# Mutating a minibinder against a Gemmatimonadota four helix bundle protein

Target: MGDFKGLRAWQEAKSLVVSSHRAIAKLPSHERFRLGDQWRRAAESVALNIAEGASRSGPRQFRRYLDFALGSLHELEAILELVGALEYLPEQELRELRLRRANCARMVYGLFRKMSSSPAASSSHHTRPGSRRGPR

Starting binder: MIFNERQEKLMREFLREIEDLLRKYGFEEEDVRKMSFYAKDLIKGNSTLENFKDLLELFDISEEDIEKIFERAKEIYKKYKKLIEQ

Folding the sequences together gives this model.
Amino acid sequence: MGDFKGLRAWQEAKSLVVSSHRAIAKLPSHERFRLGDQWRRAAESVALNIAEGASRSGPRQFRRYLDFALGSLHELEAILELVGALEYLPEQELRELRLRRANCARMVYGLFRKMSSSPAASSSHHTRPGSRRGPR
Amino acid sequence: MIFNERQEKLMREFLREIEDLLRKYGFEEEDVRKMSFYAKDLIKGNSTLENFKDLLELFDISEEDIEKIFERAKEIYKKYKKLIEQ
């Protein structure tokens, strides 16, 4: 249950934290405790929420923490838009950060969906509370 | 101050069409919102159509409906990608 280190979502979140910390060091010094602090907290929140959710019993609690992680990833998208508009980073590094954030978000959402379908995913005979259906 | 408002408007129209497509196939609003945020990554070039299809396959919907949704989403994506790049 606390085996979060094997999750690709967590590995991507860890990589995002590392890349973010490196990029934050390049911001103008007046941003250190402003935009830089907001960025650092959002990136770390992604990784920490994945780890916290993985330590919980059952997929419902895991999904709750994954939703918190998704919220932090939305905040990071906005932060990277501001960093780009303010021209604080080289274009190539900013592009790489945007790709890494998007990839992390995809993996977290994929994991969230897996926790939403069924604990015994691929089982053929079980009731699926709240499952998605076709039109209407 | 001159921003490219045209591209932002086109992106919002793209997202609305994707959201309407998902609603047509019965997606709950929470999932429509989450998939729409992913579609934003797609149109901005931070993800791919194959990744979008992979996410669709995680929902409890028929393979036939997955293919219909994906084909329509691909048409919408190509339309707006071309307009945004023009």

The target is a four helix bundle protein from a Gemmatimonadota bacterium. Our 86-residue binder starts with its helix 2 against the target's helices, forming salt bridges to target Asp67, Glu77, Glu81, Arg101 and Arg113. Helix 3 and the following loop cover target Arg106, Tyr109 and Gly110 and reach Arg132 in the target's tail.

All structures here are predictions, and every outcome comes from scoring them, not from measurement. Each mutant is compared with the parent, the best design up to that point.

## Y25L/F37S

Y25L/F37S is predicted to be strongly deleterious. Binder Tyr25 has no stable target contact, while Phe37 rests on target His74. Serine would give up that ring contact, but the mutant cannot be placed reliably, so either mutation could be responsible.

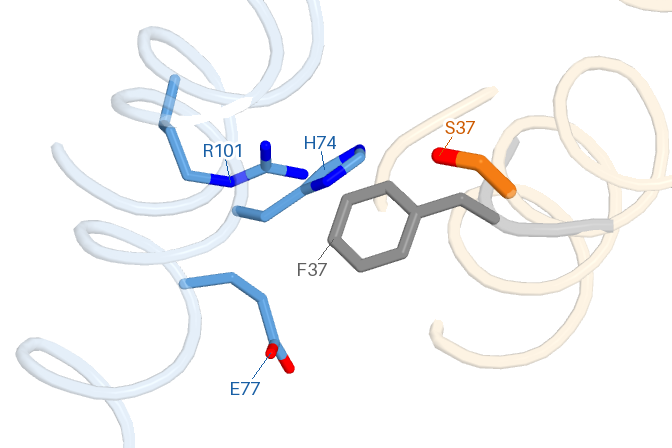
F37S near target His74, Glu77 and Arg101, with the mutant overlaid on the parent's pose (old side chain gray, new orange, target residues blue). In every panel, a dashed line is a polar contact in that particular model; only those that persist from model to model count as bonds in the text.

## F59M/D65L

F59M/D65L scores far below the parent, again without a trustworthy pose. Binder Phe59 lies against target Arg113 and Arg132, and flexible methionine may replace that flat ring poorly. Asp65 has no steady contact, though leucine there could affect the binder's own helix 4.

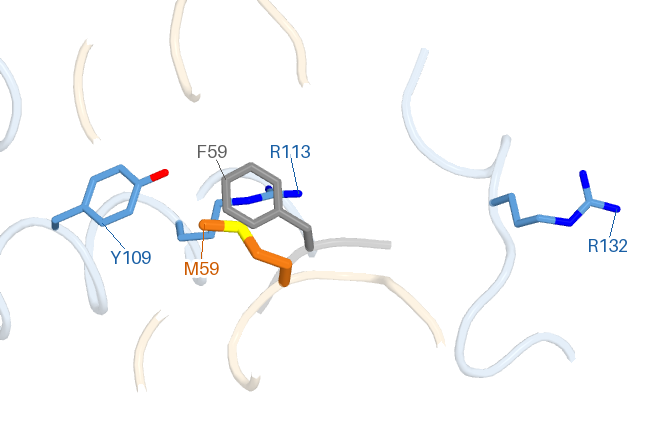
F59M beside target Tyr109, Arg113 and Arg132.

## K34H/N46D

K34H/N46D is expected to enhance affinity, and it becomes the parent. The pose shifts, with binder His34 staying on target Leu70 and Tyr109 but giving up lysine's salt bridge to Asp67 and contact with Phe112. Binder Asp46 still touches target Arg98, as asparagine did, and now forms a salt bridge with it. That charge pair is a plausible contributor, though neither mutation is tested alone.

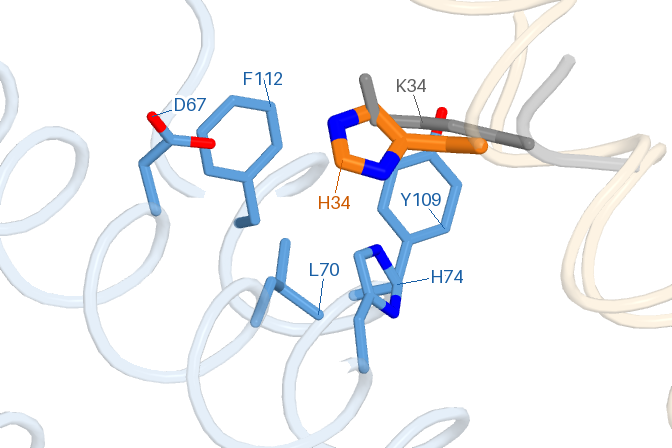
K34H among target Asp67, Leu70, His74, Tyr109 and Phe112.

## N51E

N51E is predicted to be beneficial and is carried forward. Binder Asn51, in helix 3, already leans on target Arg106. Glutamate keeps that contact and adds a salt bridge. This single mutation earns the gain, most likely by placing a carboxylate within reach of the arginine.

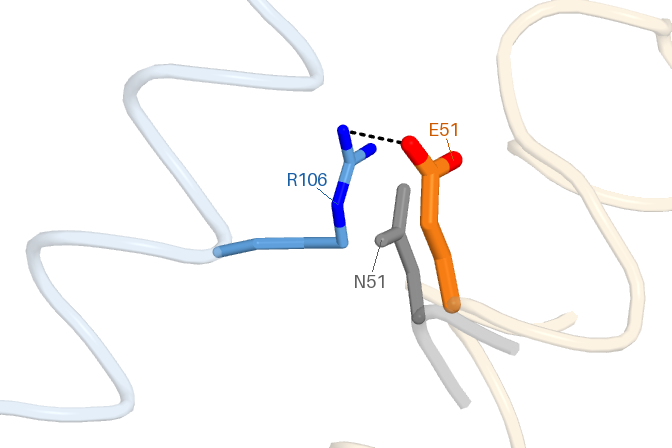
N51E next to target Arg106.

## L58S/D60N

L58S/D60N is expected to reduce affinity sharply. Binder Leu58 covers target Gly110 and Arg113, whereas serine only grazes Arg113. Asn60 sits closer to target Arg133 than aspartate did, and binder Tyr38 gains a hydrogen bond to the backbone of target Ala105. These apparently cannot offset losing nonpolar bulk, a negative charge, or both.

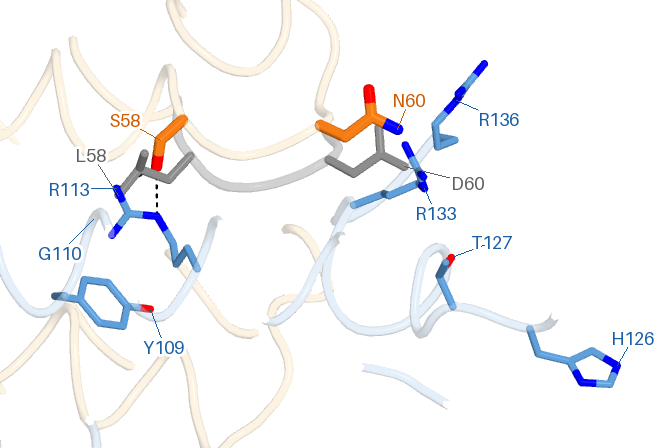
L58S and D60N near target Tyr109, Gly110, Arg113 and Arg133.

## E30K/I61V

E30K/I61V falls well below the parent in score. Binder Glu30 sits near the like charge of target Asp67, so lysine looks sensible on paper, yet it only brushes Asp67 and Phe112. Val61 loses isoleucine's faint contact with target Pro129. These small changes don't explain so large a drop.

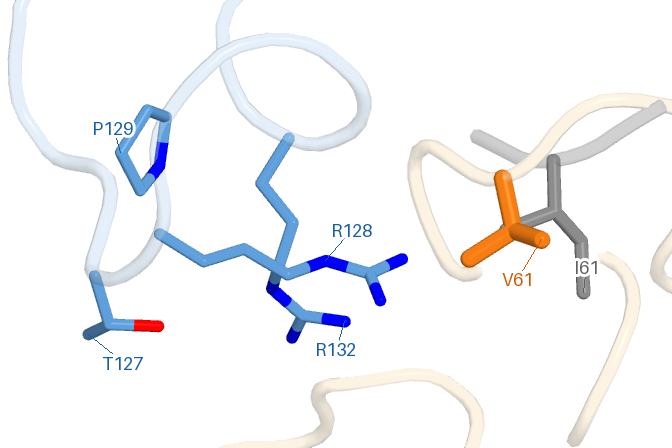
I61V near target Thr127, Arg128, Pro129 and Arg132.

## S47V/E51S

S47V/E51S is predicted to be deleterious. Binder Ser51 cannot make glutamate's salt bridge to target Arg106, and Val47 merely trades a glancing contact with Arg106 for one with Ala102. The pose shifts, bringing binder Arg33 and His34 to target Asp67 but pulling Tyr38 off Ala105 and Tyr109, and Leu55 off Arg106. Given the N51E result, the lost charge is the likelier cause.

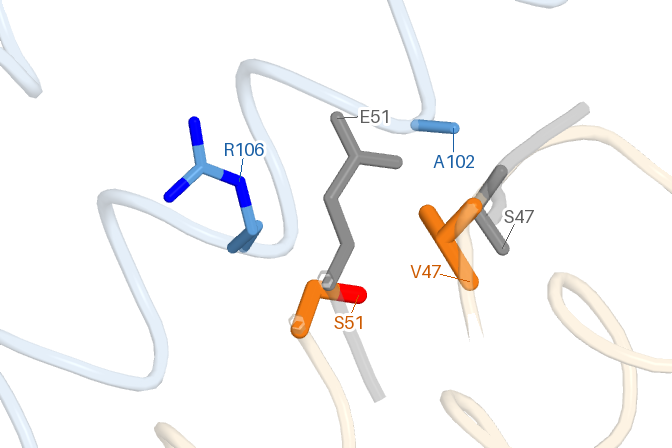
S47V and E51S beside target Ala102 and Arg106.

## F27Y/E28N

F27Y/E28N scores below the parent. Binder Phe27 rests on target Pro129 and Gly130, while Glu28 lightly touches Arg128 and Pro129. Neither replacement holds a steady contact, suggesting a looser hold on the target's tail.

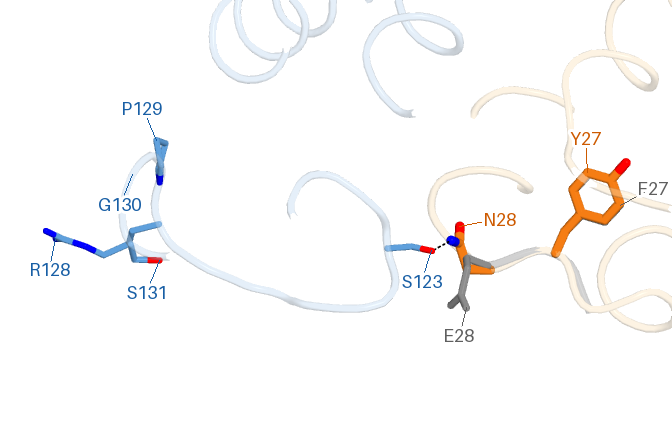
F27Y and E28N near target Arg128, Pro129, Gly130 and Ser131.

## G26W/F59Q

For G26W/F59Q, the prediction is reduced affinity. Despite its size, binder Trp26 only skims the target's tail. Gln59 replaces phenylalanine's packing on target Tyr109 and Arg113 with a hydrogen bond to Tyr109, and neighboring Leu58 leaves target Gly110. Binder Tyr38's new hydrogen bond to the target Ala105 backbone does not rescue it. As with F59M, losing the ring may be costly.

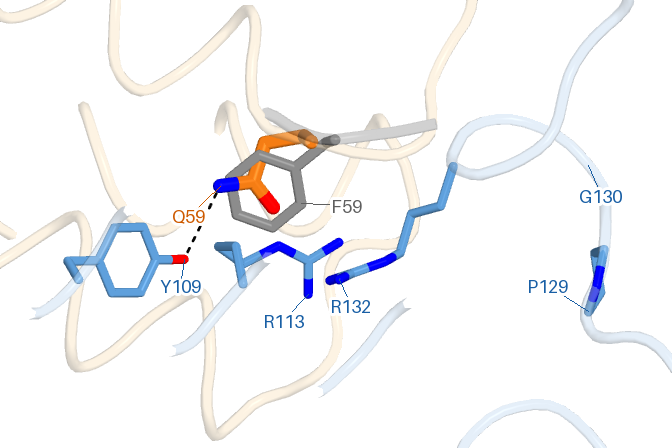
F59Q near target Tyr109, Arg113 and Arg132.

## K44I/I61V

K44I/I61V is predicted to be deleterious. Binder Lys44 has mixed surroundings, pairing with target Glu81 while sitting near positive Arg98. Isoleucine removes both attraction and repulsion and hardly reaches target Glu77 or Arg98. Val61 again loses touch with target Pro129, and the two effects cannot be separated.

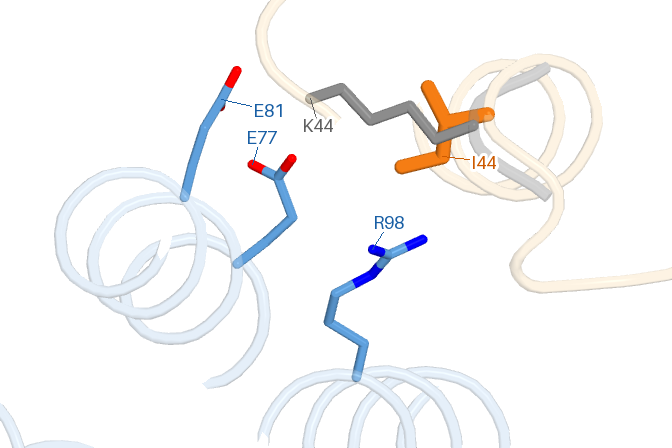
K44I among target Glu77, Glu81 and Arg98.

## Y38F/K44L

Y38F/K44L scores above the parent and takes its place. Without the hydroxyl, the binder's ring at 38 keeps target Ala105 and Tyr109 and also contacts Arg106, perhaps fitting more snugly. Binder Glu30 and His34 gain packing on target Phe112, Ile2 moves from target Gly84 to Ala85, and Asp41 leaves target Ala102.

Leu44 makes the same marginal contacts as Ile44, so the Glu81 salt bridge is evidently dispensable here. That hints at Phe38 as the source of the gain without isolating it.

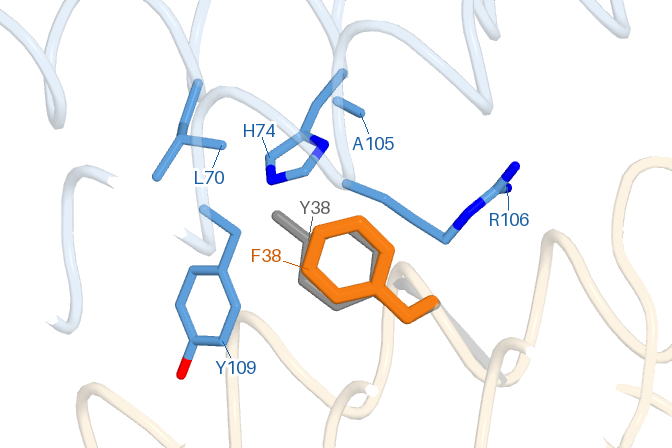
Y38F near target Ala105, Arg106 and Tyr109.

## I61Y

I61Y is predicted to be neutral, so the parent stays. Binder Ile61 just brushes target Arg132, while tyrosine reaches Gly134 and Pro135. Binder His34 gains a hydrogen bond to target His74 and Met35 meets Tyr109, but Asp60 loses its packing on target Arg132 and Arg133 and its backbone hydrogen bond to Arg132. The gains and losses seem to cancel.

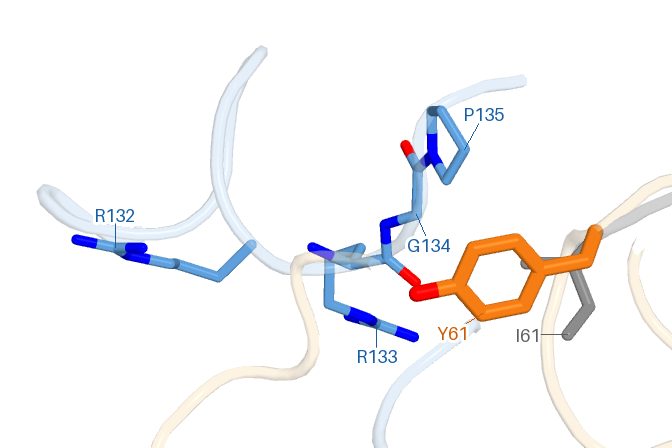
I61Y along target Arg132, Arg133, Gly134 and Pro135.

## H34E/I61A

A large loss of affinity is expected for H34E/I61A. In this parent, binder His34 hydrogen-bonds to target Asp67 and nestles against Leu70, Tyr109 and Phe112. Glutamate keeps only Tyr109 and hydrogen-bonds to His74 instead. Binder Glu30 also loses its salt bridge to target Arg63 and its Phe112 contact, Leu58 leaves target Tyr109, and Ala61 has no steady partner. An acid probably suits this greasy patch beside Asp67 badly, although I61A may contribute.

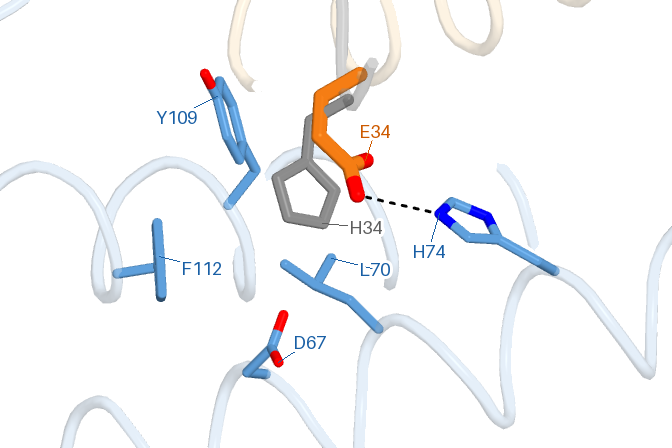
H34E among target Asp67, Leu70, His74, Tyr109 and Phe112.

## L58V

L58V alone is predicted to be deleterious. Binder Leu58 spans target Tyr109, Gly110 and Arg113, but valine reaches only Arg113, and binder Asp60 slips off target Arg133. Glycine leaves a hollow on a helix surface, and filling this one seems to need leucine's length, consistent with L58S.

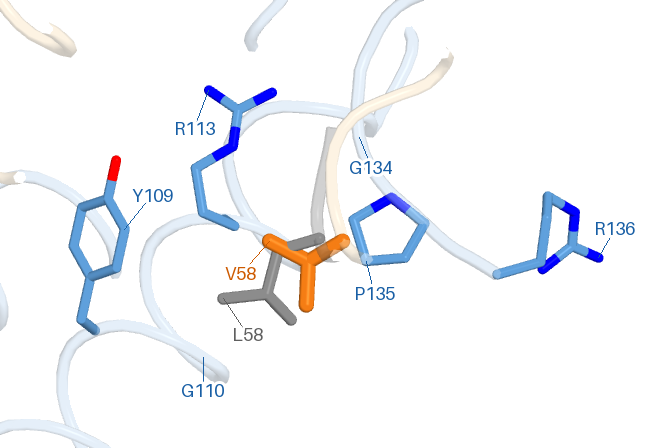
L58V beside target Tyr109, Gly110 and Arg113.

## E57G

E57G scores level with the parent and is not kept. Binder Glu57 only grazes target Arg136, and glycine makes no steady contact. Merely being near an arginine appears to be worth little.

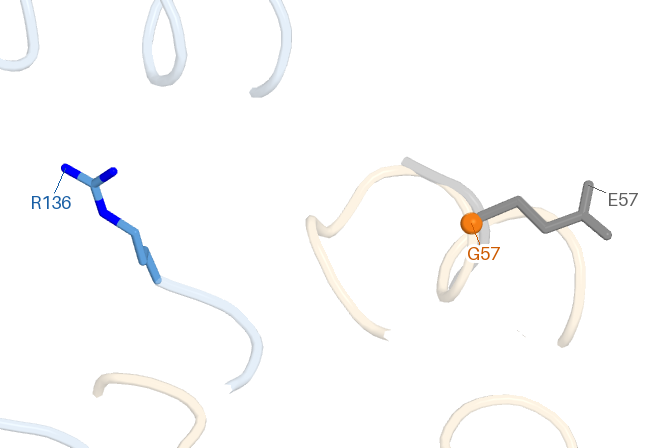
E57G near target Arg136.

## D31E/F38H

D31E/F38H is predicted to be highly deleterious, and no reliable pose emerges. In the parent, binder Asp31 hydrogen-bonds to target Tyr109 and pairs with Arg113, while Phe38 covers Ala105, Arg106 and Tyr109. A longer acid could upset the first arrangement, and a more polar ring the second.

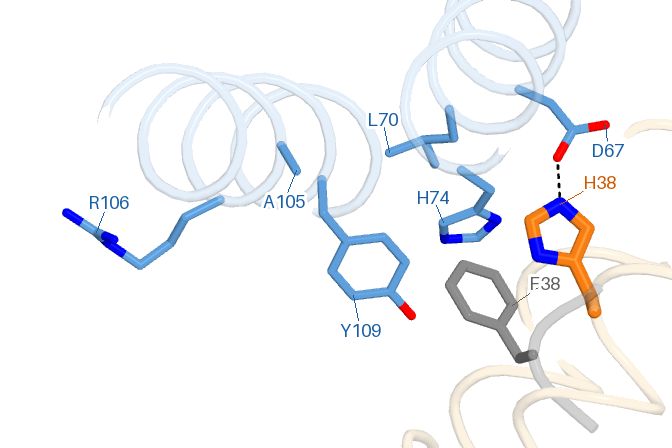
F38H near target Ala105, Arg106 and Tyr109.

## D31S/D41N

D31S/D41N scores far below the parent and adopts a different pose. Binder Ser31 loses aspartate's links to target Tyr109 and Arg113. Binder Asn41 loses the salt bridge to target Arg101 and ends up grazing target Ser55. Together, these acids may help hold helix 2 in register.

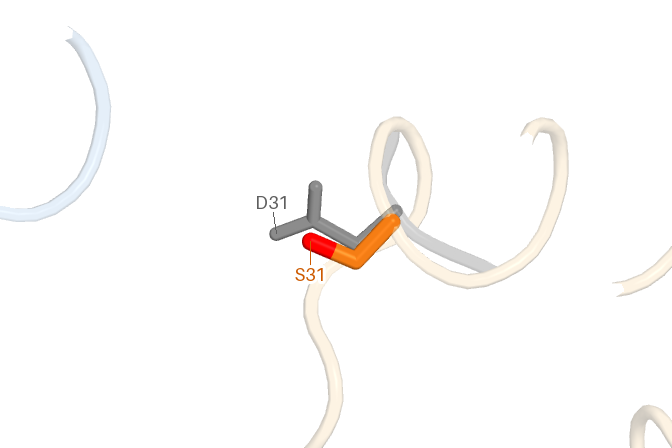
D31S with the parent overlaid on the new pose, where no target residue is close enough to draw.

## The best design and what the target wants

The best design carries K34H/Y38F/K44L/N46D/N51E. It scores far above the start, and its interface is predicted with confidence.

Final binder: MIFNERQEKLMREFLREIEDLLRKYGFEEEDVRHMSFFAKDLILGDSTLEEFKDLLELFDISEEDIEKIFERAKEIYKKYKKLIEQ

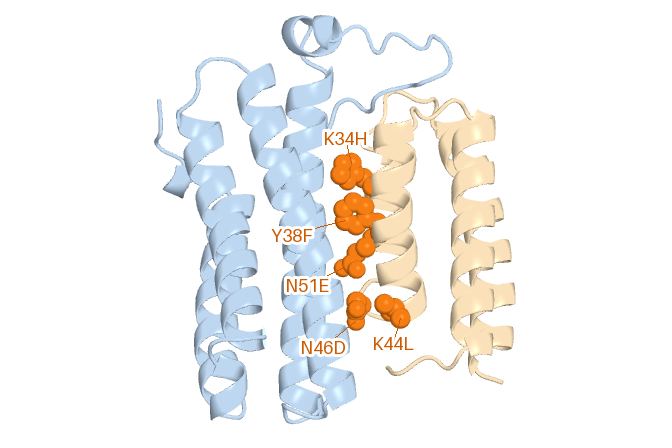
The final complex, with the target pale blue, the binder pale orange and the mutated side chains as orange spheres.

The predictions favor a nonpolar center around target Tyr109, covered by binder His34, Phe38, Leu58 and Phe59, with Phe37 nearby on target His74. Leucine at 58 has direct support, while the rings are supported only by double mutants.

Around that center, they favor acids that reach the target's helical arginines. Binder Glu51 with target Arg106 is the clearest case. Binder Asp31 likewise pairs with target Arg113, Asp41 with Arg101, Asp46 with Arg95 and Arg98, and Glu30 with Arg63. Binder position 44 can do without its charge, 57 tolerates glycine, and 61 accepts tyrosine, although every mutant that shrinks 61 scores lower.

On these predictions, avoid shortening Leu58, replacing the central rings with small or more polar side chains, putting an acid at 34, or removing the paired carboxylates.